Substitutions in a minibinder against a DUF4402 domain-containing protein

The target is a DUF4402 domain-containing protein from unclassified Gemmatimonadota. Its site combines beta strands and loops, with many hydrophobic residues and threonines.

Target sequence: MSRPRLVAVLLLGLLVPRPGLSQGVGGSVGIDANVIGPVLTITTLSNLNFGSVPKGVATTVQPTAAGAGAWQIQGSKNANVTITFVLPALLTNIQALPGSTMPVSFGATSARWNRATNNVAGATAFDPSGGTTGKLGPPANPYIYLWIGGTVTPAATAKPGVYTGTIIVTIAYL

Starting minibinder, 66 residues: MKLEEMRNKEQYYYEKDGKRIFYMKDGDDYLRQDVDLNRFIPEKKEVVEELARQGKLRPETFEMPI

Folding the sequences together gives this model.
């Protein structure tokens, strides 16, 4: 090999860098297959339930309370995920005409999450309106547990009946 | 739905005969669940776009009643 071919060998080494060395000159062909783990799944463990709420009396369910909403998330062990919510501002009386509503709010510590185990007392508090990043547990417990509370504020003139709303949760791998 | 409405790294599904097959956008790439491996593998954009055009692709969201 001549001295110009030694330069060409160095260029061939550069032309056969990590992306193209074993697979030719293609982009990510065959490299990125299966980079994302199993489908994320979520199971509702309990609904958020404020119980009987007196008119004119603000009522709070803490995320640590029996009335808190709760979920189990399952996915790829040790993976980071984003957890985001669409939160209602109003609960609606299902037995009255439109306009019978009750404010519902979520504060800076209204949600909690915990890696791997169903332990709300040890869980990390966060503001559900901003969501959070969580981490799935190790192979034996590839879970996140998630809790939510909130506050309802019925007017003194609130009509009796059942008030309902919906929390939407979206989970995505990082 | 339209394909441009897919959010990055979020799960979407096509449901047929009680079974769900999951899809995901990852940057400019599209992925489909391999049911046997339970992993996301590459899928052609045109396949995902056709599912979306037919209204067969739904976002996976989790609702909790209050």
């Amino acid at each position: 090999m001549s001295r110009p071919r030694l330069v060409a060998v160095l260029l061939l080494g550069l032309l056969v860098p990590r992306p193209g060395l074993s697979q030719g000159v293609g982009g990510s062909v065959g490299i990125d297959a299966n980079v994302i783990g199993p489908v994320l799944t979520i199971t509702t463990l309990s609904n958020l339930n404020f119980g009987s709420v007196p008119k004119g009396v603000a009522t709070t369910v803490q995320p640590t309370a029996a009335g808190a909403g709760a979920w189990q998330i399952q996915g790829s062990k040790n993976a980071n995920v984003t957890i985001t919510f669409v939160l209602p501002a109003l609960l609606t009386n299902i037995q009255a005409l439109p306009g019978s509503t009750m404010p519902v709010s979520f504060g800076a510590t209204s949600a909690r999450w915990n890696r791997a185990t169903n332990n709300v007392a040890g869980a990390t508090a966060f503001d559900p309106s901003g969501g959070t990043t969580g981490k799935l547990g190790p192979p034996a417990n590839p879970y996140i547990y998630l809790w939510i509370g909130g506050t309802v504020t019925p007017a003194a003139t609130a009509k009796p009946g059942v008030y309902t709303g919906t929390i939407i949760v979206t989970i995505a791998y990082l | 739905m339209k394909l441009e409405e897919m959010r990055n790294k979020e799960q979407y599904y096509y449901e047929k005969d009680g079974k769900r097959i999951f899809y995901m956008k990852d940057g400019d790439d599209y992925l489909r669940q391999d049911v046997d491996l339970n992993r996301f593998i590459p899928e052609k954009k045109e396949v995902v776009e056709e599912l979306a055009r037919q209204g067969k692709l739904r976002p996976e969201t989790f609702e909790m009643p209050i």

All structures and outcomes here are computed predictions, not measurements. Each variant is made from, and compared with, the best design so far, called the template.

1. The predicted consequence of F62S is strengthened binding. The starting design has no reliable placement on the target, whereas Ser62, in the binder's fifth strand, pairs backbones with target Val169, rests against Ile42 and hydrogen-bonds to Trp71. A small polar side chain plausibly helps this strand settle. This variant becomes the template.

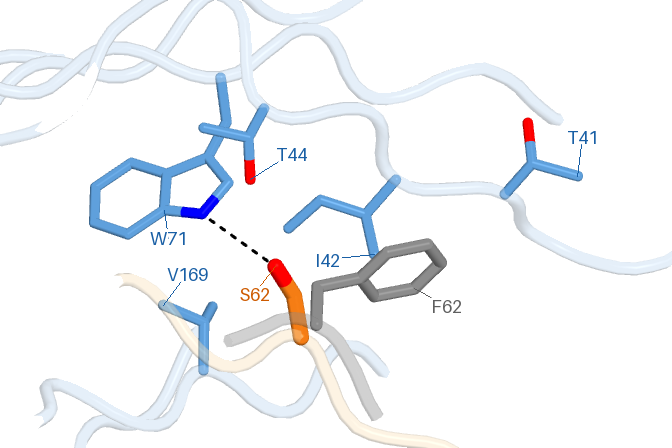
F62S near target Ile42, Trp71 and Val169, with the old side chain gray, the new one orange and target residues blue. Here and below, any dashes link polar atoms that lie close in one sampled model; a bond that most other predictions lack is treated as absent in the text.

2. With D29E+N38Q, the modelled complex seems more loosely bound. In the third strand, Asp29 forms a salt bridge to target Arg3 that Glu29 lacks. In the fourth, Asn38 contacts target Pro38 and hydrogen-bonds to the Val39 backbone, while Gln38 only grazes that loop. Both side chains lengthen, and either could be responsible.

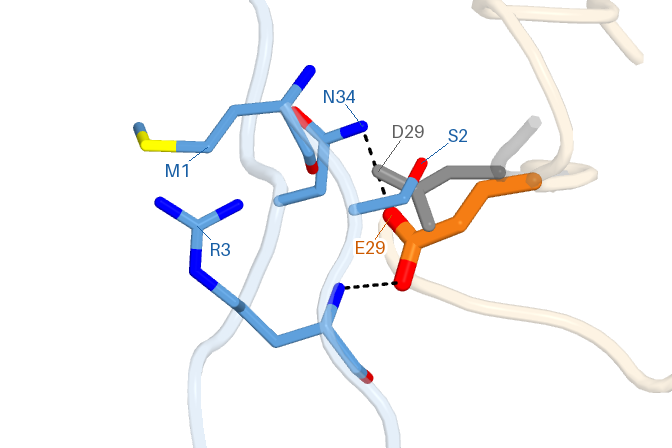
D29E with target Arg3 and Asn34.

3. Against the template, Q33H+N38D+E60Y is predicted to make a much better binder. Loop residue Glu60 has no lasting contact, but Tyr60 lies against target Thr41 and Ile42 and hydrogen-bonds to the Ile42 backbone. His33 still meets target Val39, and Asp38 keeps Pro38 but gives up the Val39 hydrogen bond. Binder Ser62 gains a hydrogen bond to target Thr44. The substitutions are not separated here, and all three carry forward.

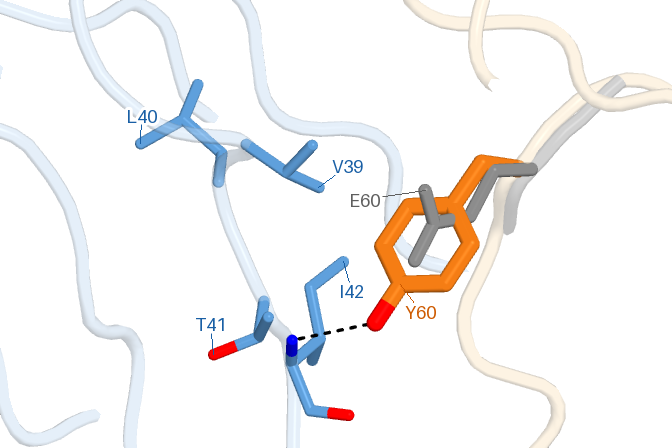
E60Y beside target Thr41 and Ile42.

4. What F40M is expected to do to binding is reduce it. Both fourth-strand residues touch target Ile36 and pair with its backbone, but only phenylalanine also reaches Val39. The broad ring probably covers this hydrophobic loop better than a flexible chain does.

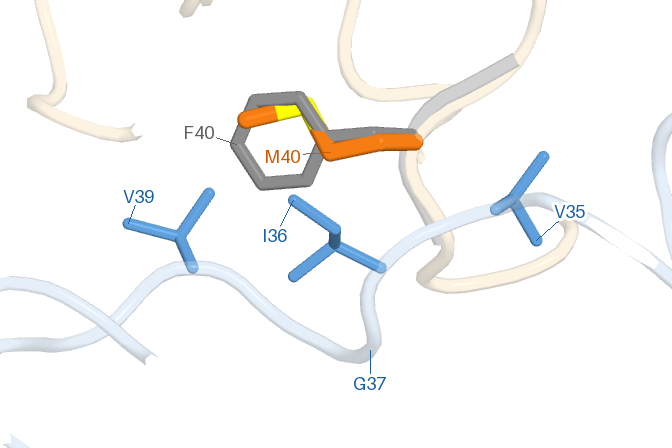
F40M near target Ile36 and Val39, with the old binder laid onto the new pose.

5. The K9I+D38Y variant is predicted to associate far less readily than the template. Loop residue Lys9 brushes the target's C-terminus and Asp38 sits against target Pro38, but the variant cannot be placed reliably. Two charges give way to more hydrophobic groups, and their effects cannot be told apart.

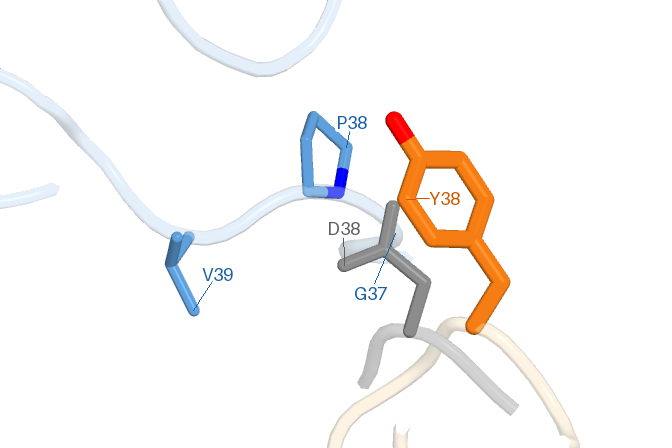
D38Y with target Gly37, Pro38 and Val39.

6. The computed consequence of Y60N is weakened binding. Asn60 hydrogen-bonds to the backbone of target Leu40, and binder Thr61 picks up target Thr170, but tyrosine's contacts with Thr41 and Ile42 disappear. This suggests that a hydrogen bond alone cannot replace the ring's packing.

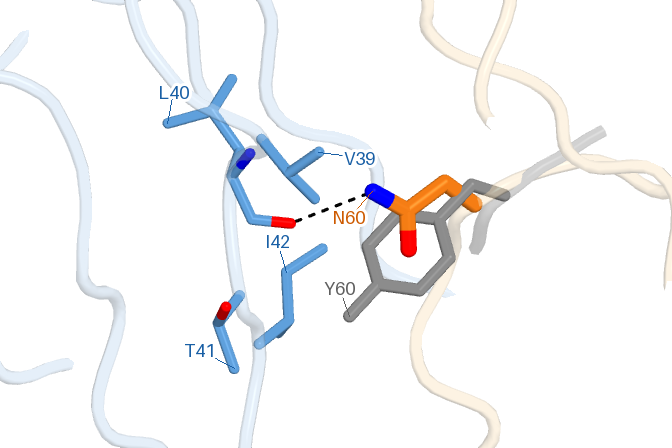
Y60N beside target Leu40, Thr41 and Ile42.

7. With F22L+F40Q+Y60F, the modelled complex seems far more loosely bound. In the template, Phe22 of the second strand joins Phe40 on target Val39, while Tyr60 hydrogen-bonds to Ile42. The variant has no dependable pose. Removing two rings and a hydroxyl together may undermine both patches.

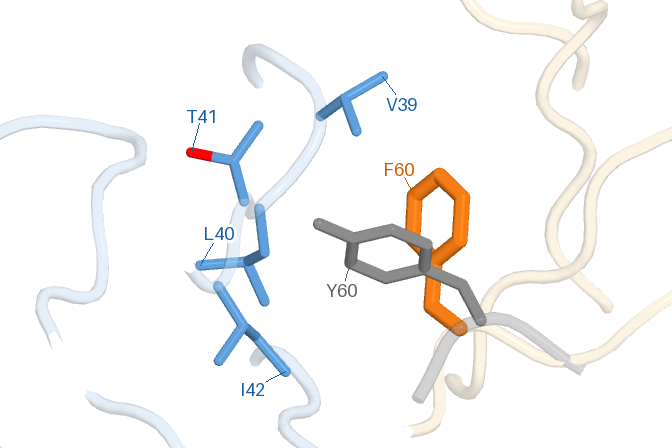
Y60F near target Thr41 and Ile42, with the variant laid onto the earlier design's pose.

8. Against the template, K9R+D38E+I66H is predicted to leave a much poorer binder, with no trustworthy placement. Ile66, ending the fifth strand, nestles among target Leu48, Phe50, Leu91 and Ile167. Polar histidine probably suits that pocket badly, although the substitutions facing the target's C-terminus and Pro38 may also contribute.

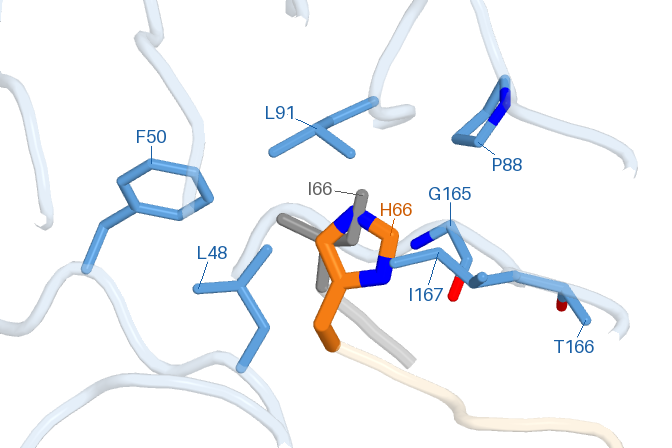
I66H with target Leu48, Phe50, Leu91 and Ile167.

9. What K9R+D26N+S62F does to predicted binding is reduce it sharply. Arg9 reaches target Ile36 and the Leu174 backbone, while second-strand residue 26 loosens its hold on Ile36. Phe62 keeps the backbone pairing with target Val169 but lacks serine's hydrogen bonds to Thr44 and Trp71, and binder Tyr60 no longer presses against Ile42. The loss is consistent with the earlier preference for Ser62.

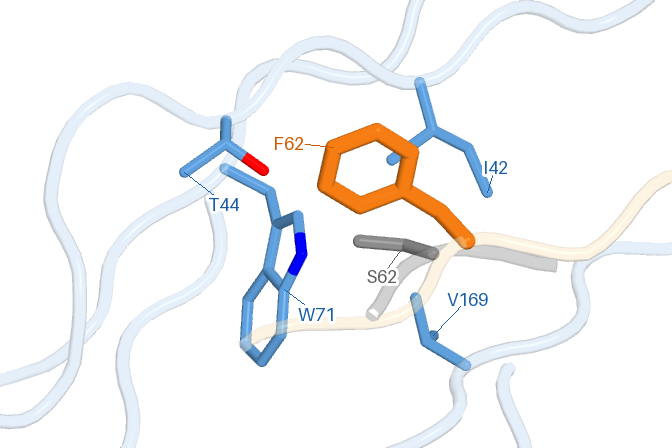
S62F with target Ile42, Thr44, Trp71 and Val169.

10. The target is expected to associate far less readily with the K9I+Q11K variant, which finds no reliable pose. The template's loop residue Gln11 contacts target Val39 and Leu40 and hydrogen-bonds to the Leu40 backbone. Lysine may replace that amide poorly, but K9I also appears in variant 5 and could be responsible.

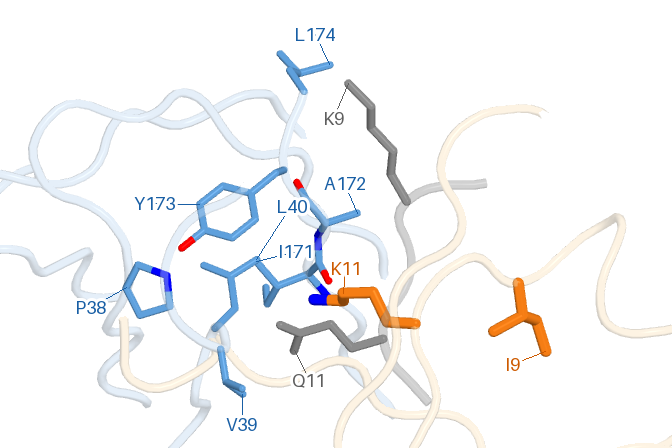
Q11K and K9I near target Val39, Leu40 and Leu174, with the variant laid onto the earlier design's pose.

11. The predicted consequence of M64Y is greatly weakened binding. Fifth-strand Met64 fits among target Asn47, Leu48, Gly69, Ala70, Trp71 and Ile167. Tyrosine keeps the backbone pairing with Ile167 but lies against Thr44 and Trp71. Binder Ser62 loses its Thr44 hydrogen bond, and Pro65 and Ile66 lose target Asn47 and Phe50, respectively. The rigid ring apparently cannot follow methionine into this pocket.

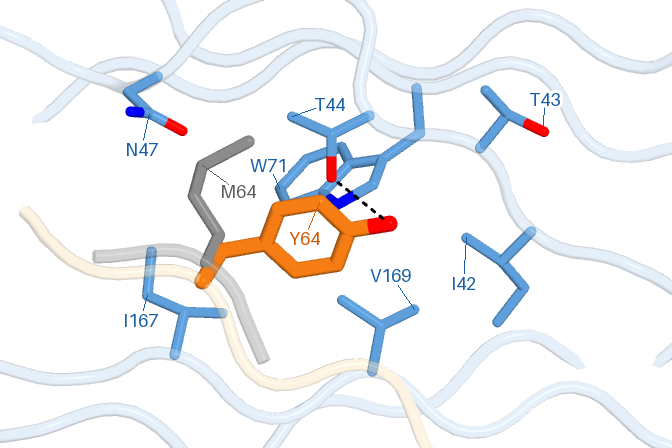
M64Y with target Thr44, Asn47, Trp71 and Ile167.

12. With F22R+D26N+E63R, the computed complex seems much more loosely bound. The original residues meet target Val39, Ile36 and Thr166, respectively, and the variant has no credible placement. Arginine beside hydrophobic Val39 is a plausible cost, but nothing isolates it.

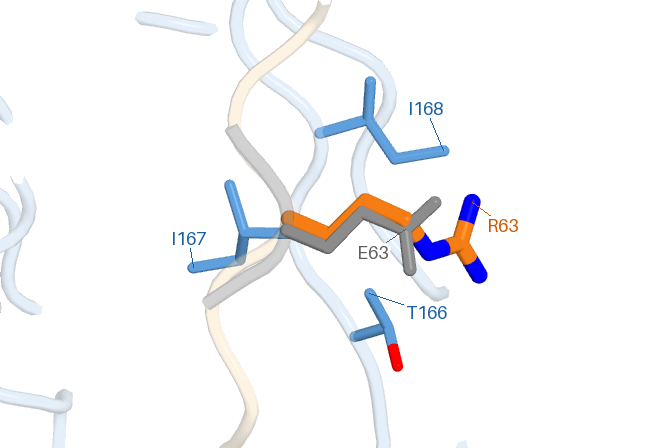
E63R with target Thr166, Ile167 and Ile168.

13. Against the template, I41V is predicted to leave binding about unchanged. Fourth-strand Ile41 only skims target Asn34, and valine makes no lasting contact, so there seems little to lose by trimming it. The template keeps Ile41.

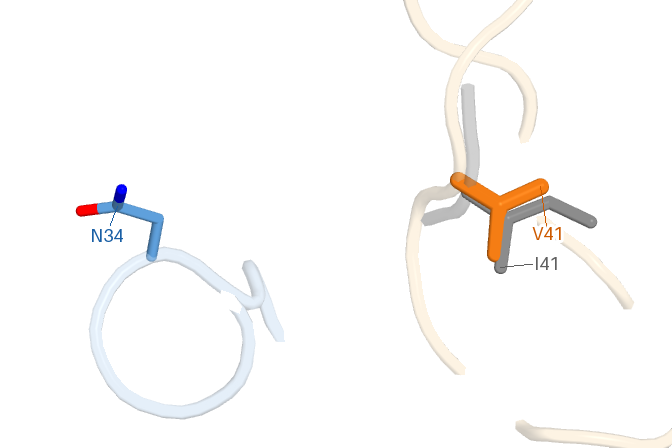
I41V with target Asn34.

14. What K9L+S62F is expected to do to binding is reduce it greatly. Leu9 meets target Arg3 instead of the C-terminus. Phe62 again lacks serine's hydrogen bonds to Thr44 and Trp71, and binder Tyr60 loses its bond to the Ile42 backbone. New contacts with target Asn34 and Val35 evidently do not compensate.

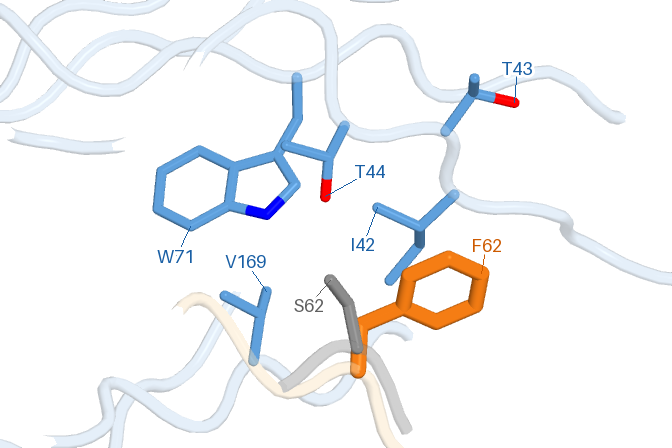
S62F, in the K9L+S62F variant, with target Ile42, Thr44 and Trp71.

15. The K9R+S62F variant is predicted to associate far less readily than the template. Arg9 touches target Ile36 and hydrogen-bonds to the Leu174 backbone, but position 62 loses the same hydrogen bonds, and Tyr60 its packing against Ile42. A large loss therefore does not require D26N. S62F, shared with variants 9 and 14, is the likeliest cause.

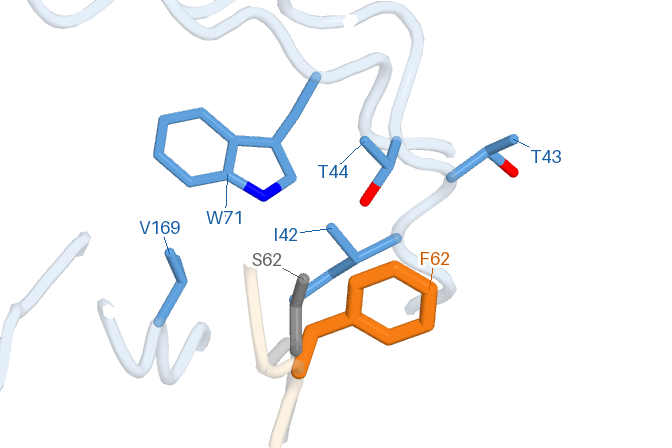
S62F, in the K9R+S62F variant, with target Ile42, Thr44 and Trp71.

16. The modelled consequence of H33F is much weaker binding. Third-strand Phe33 keeps histidine's contact with target Val39 and adds Pro38, while binder Asp38 loses Pro38. The ring may displace its neighbour, but these contacts do not explain so large a loss.

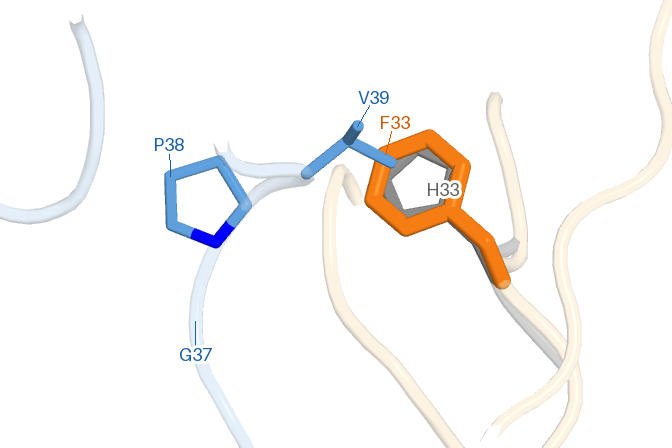
H33F with target Gly37, Pro38 and Val39.

17. With K9R+E15I, the predicted complex seems more tightly bound. Where Lys9 only brushes the target's C-terminus, Arg9 hydrogen-bonds to the Leu174 backbone, a role suited to its long, donor-rich side chain. First-strand position 15 has no lasting contact before or after. The contacts point to arginine, though an indirect effect of Ile15 remains possible. Both substitutions are kept.

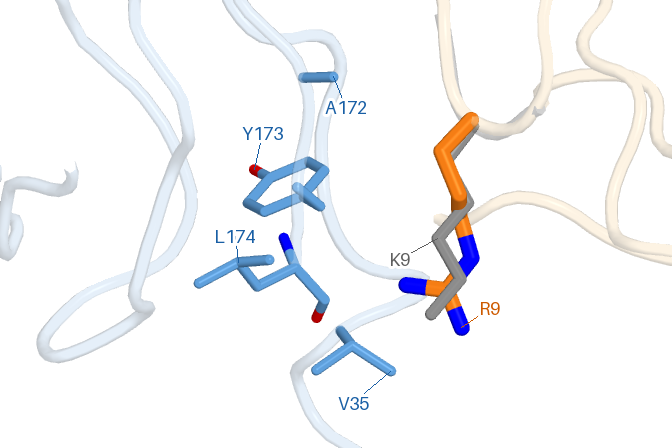
K9R with target Ala172, Tyr173 and Leu174.

The best design overall is variant 17, carrying K9R+E15I+Q33H+N38D+E60Y+F62S. Its interface is confidently modelled, and it is predicted to bind far better than the start.

Final sequence: MKLEEMRNREQYYYIKDGKRIFYMKDGDDYLRHDVDLDRFIPEKKEVVEELARQGKLRPYTSEMPI

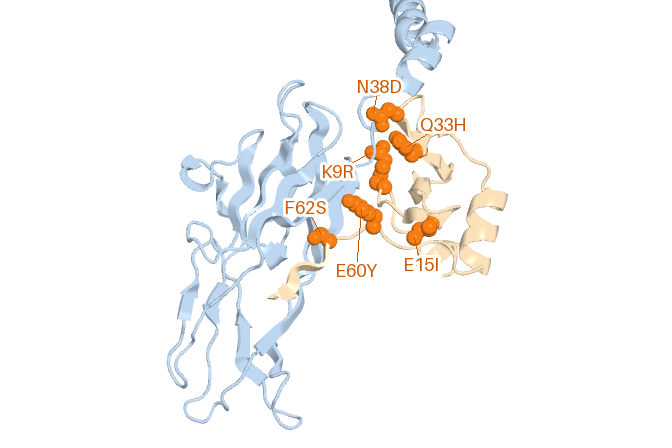
The whole final complex, with the target pale blue, the binder pale orange and side chains that differ from the start as orange spheres.

The predictions favor a binder strand that pairs its backbone with target Val169, Ile167 and Gly165, here through positions 62, 64 and 66. Position 62 does best with a small hydrogen-bonding serine beside target Thr44 and Trp71. Positions 64 and 66 suit nonaromatic hydrophobic side chains, methionine and isoleucine, in the pocket around target Leu48, although Ile66 is never replaced alone.

They also favor aromatic packing by Tyr60 on target Thr41 and Ile42, and by Phe40 on target Ile36 and Val39, with binder Phe22 and His33 also covering Val39. Binder Gln11 and Arg9 supply hydrogen bonds to the backbone of target Leu40 and Leu174, though their support comes only from combined substitutions.

The predictions argue against bulky rings at 62 and 64, phenylalanine at 33, and losing the rings at 40 and 60. More tentatively, they discourage polar or charged residues at 22 and 66, and aliphatic ones at 9.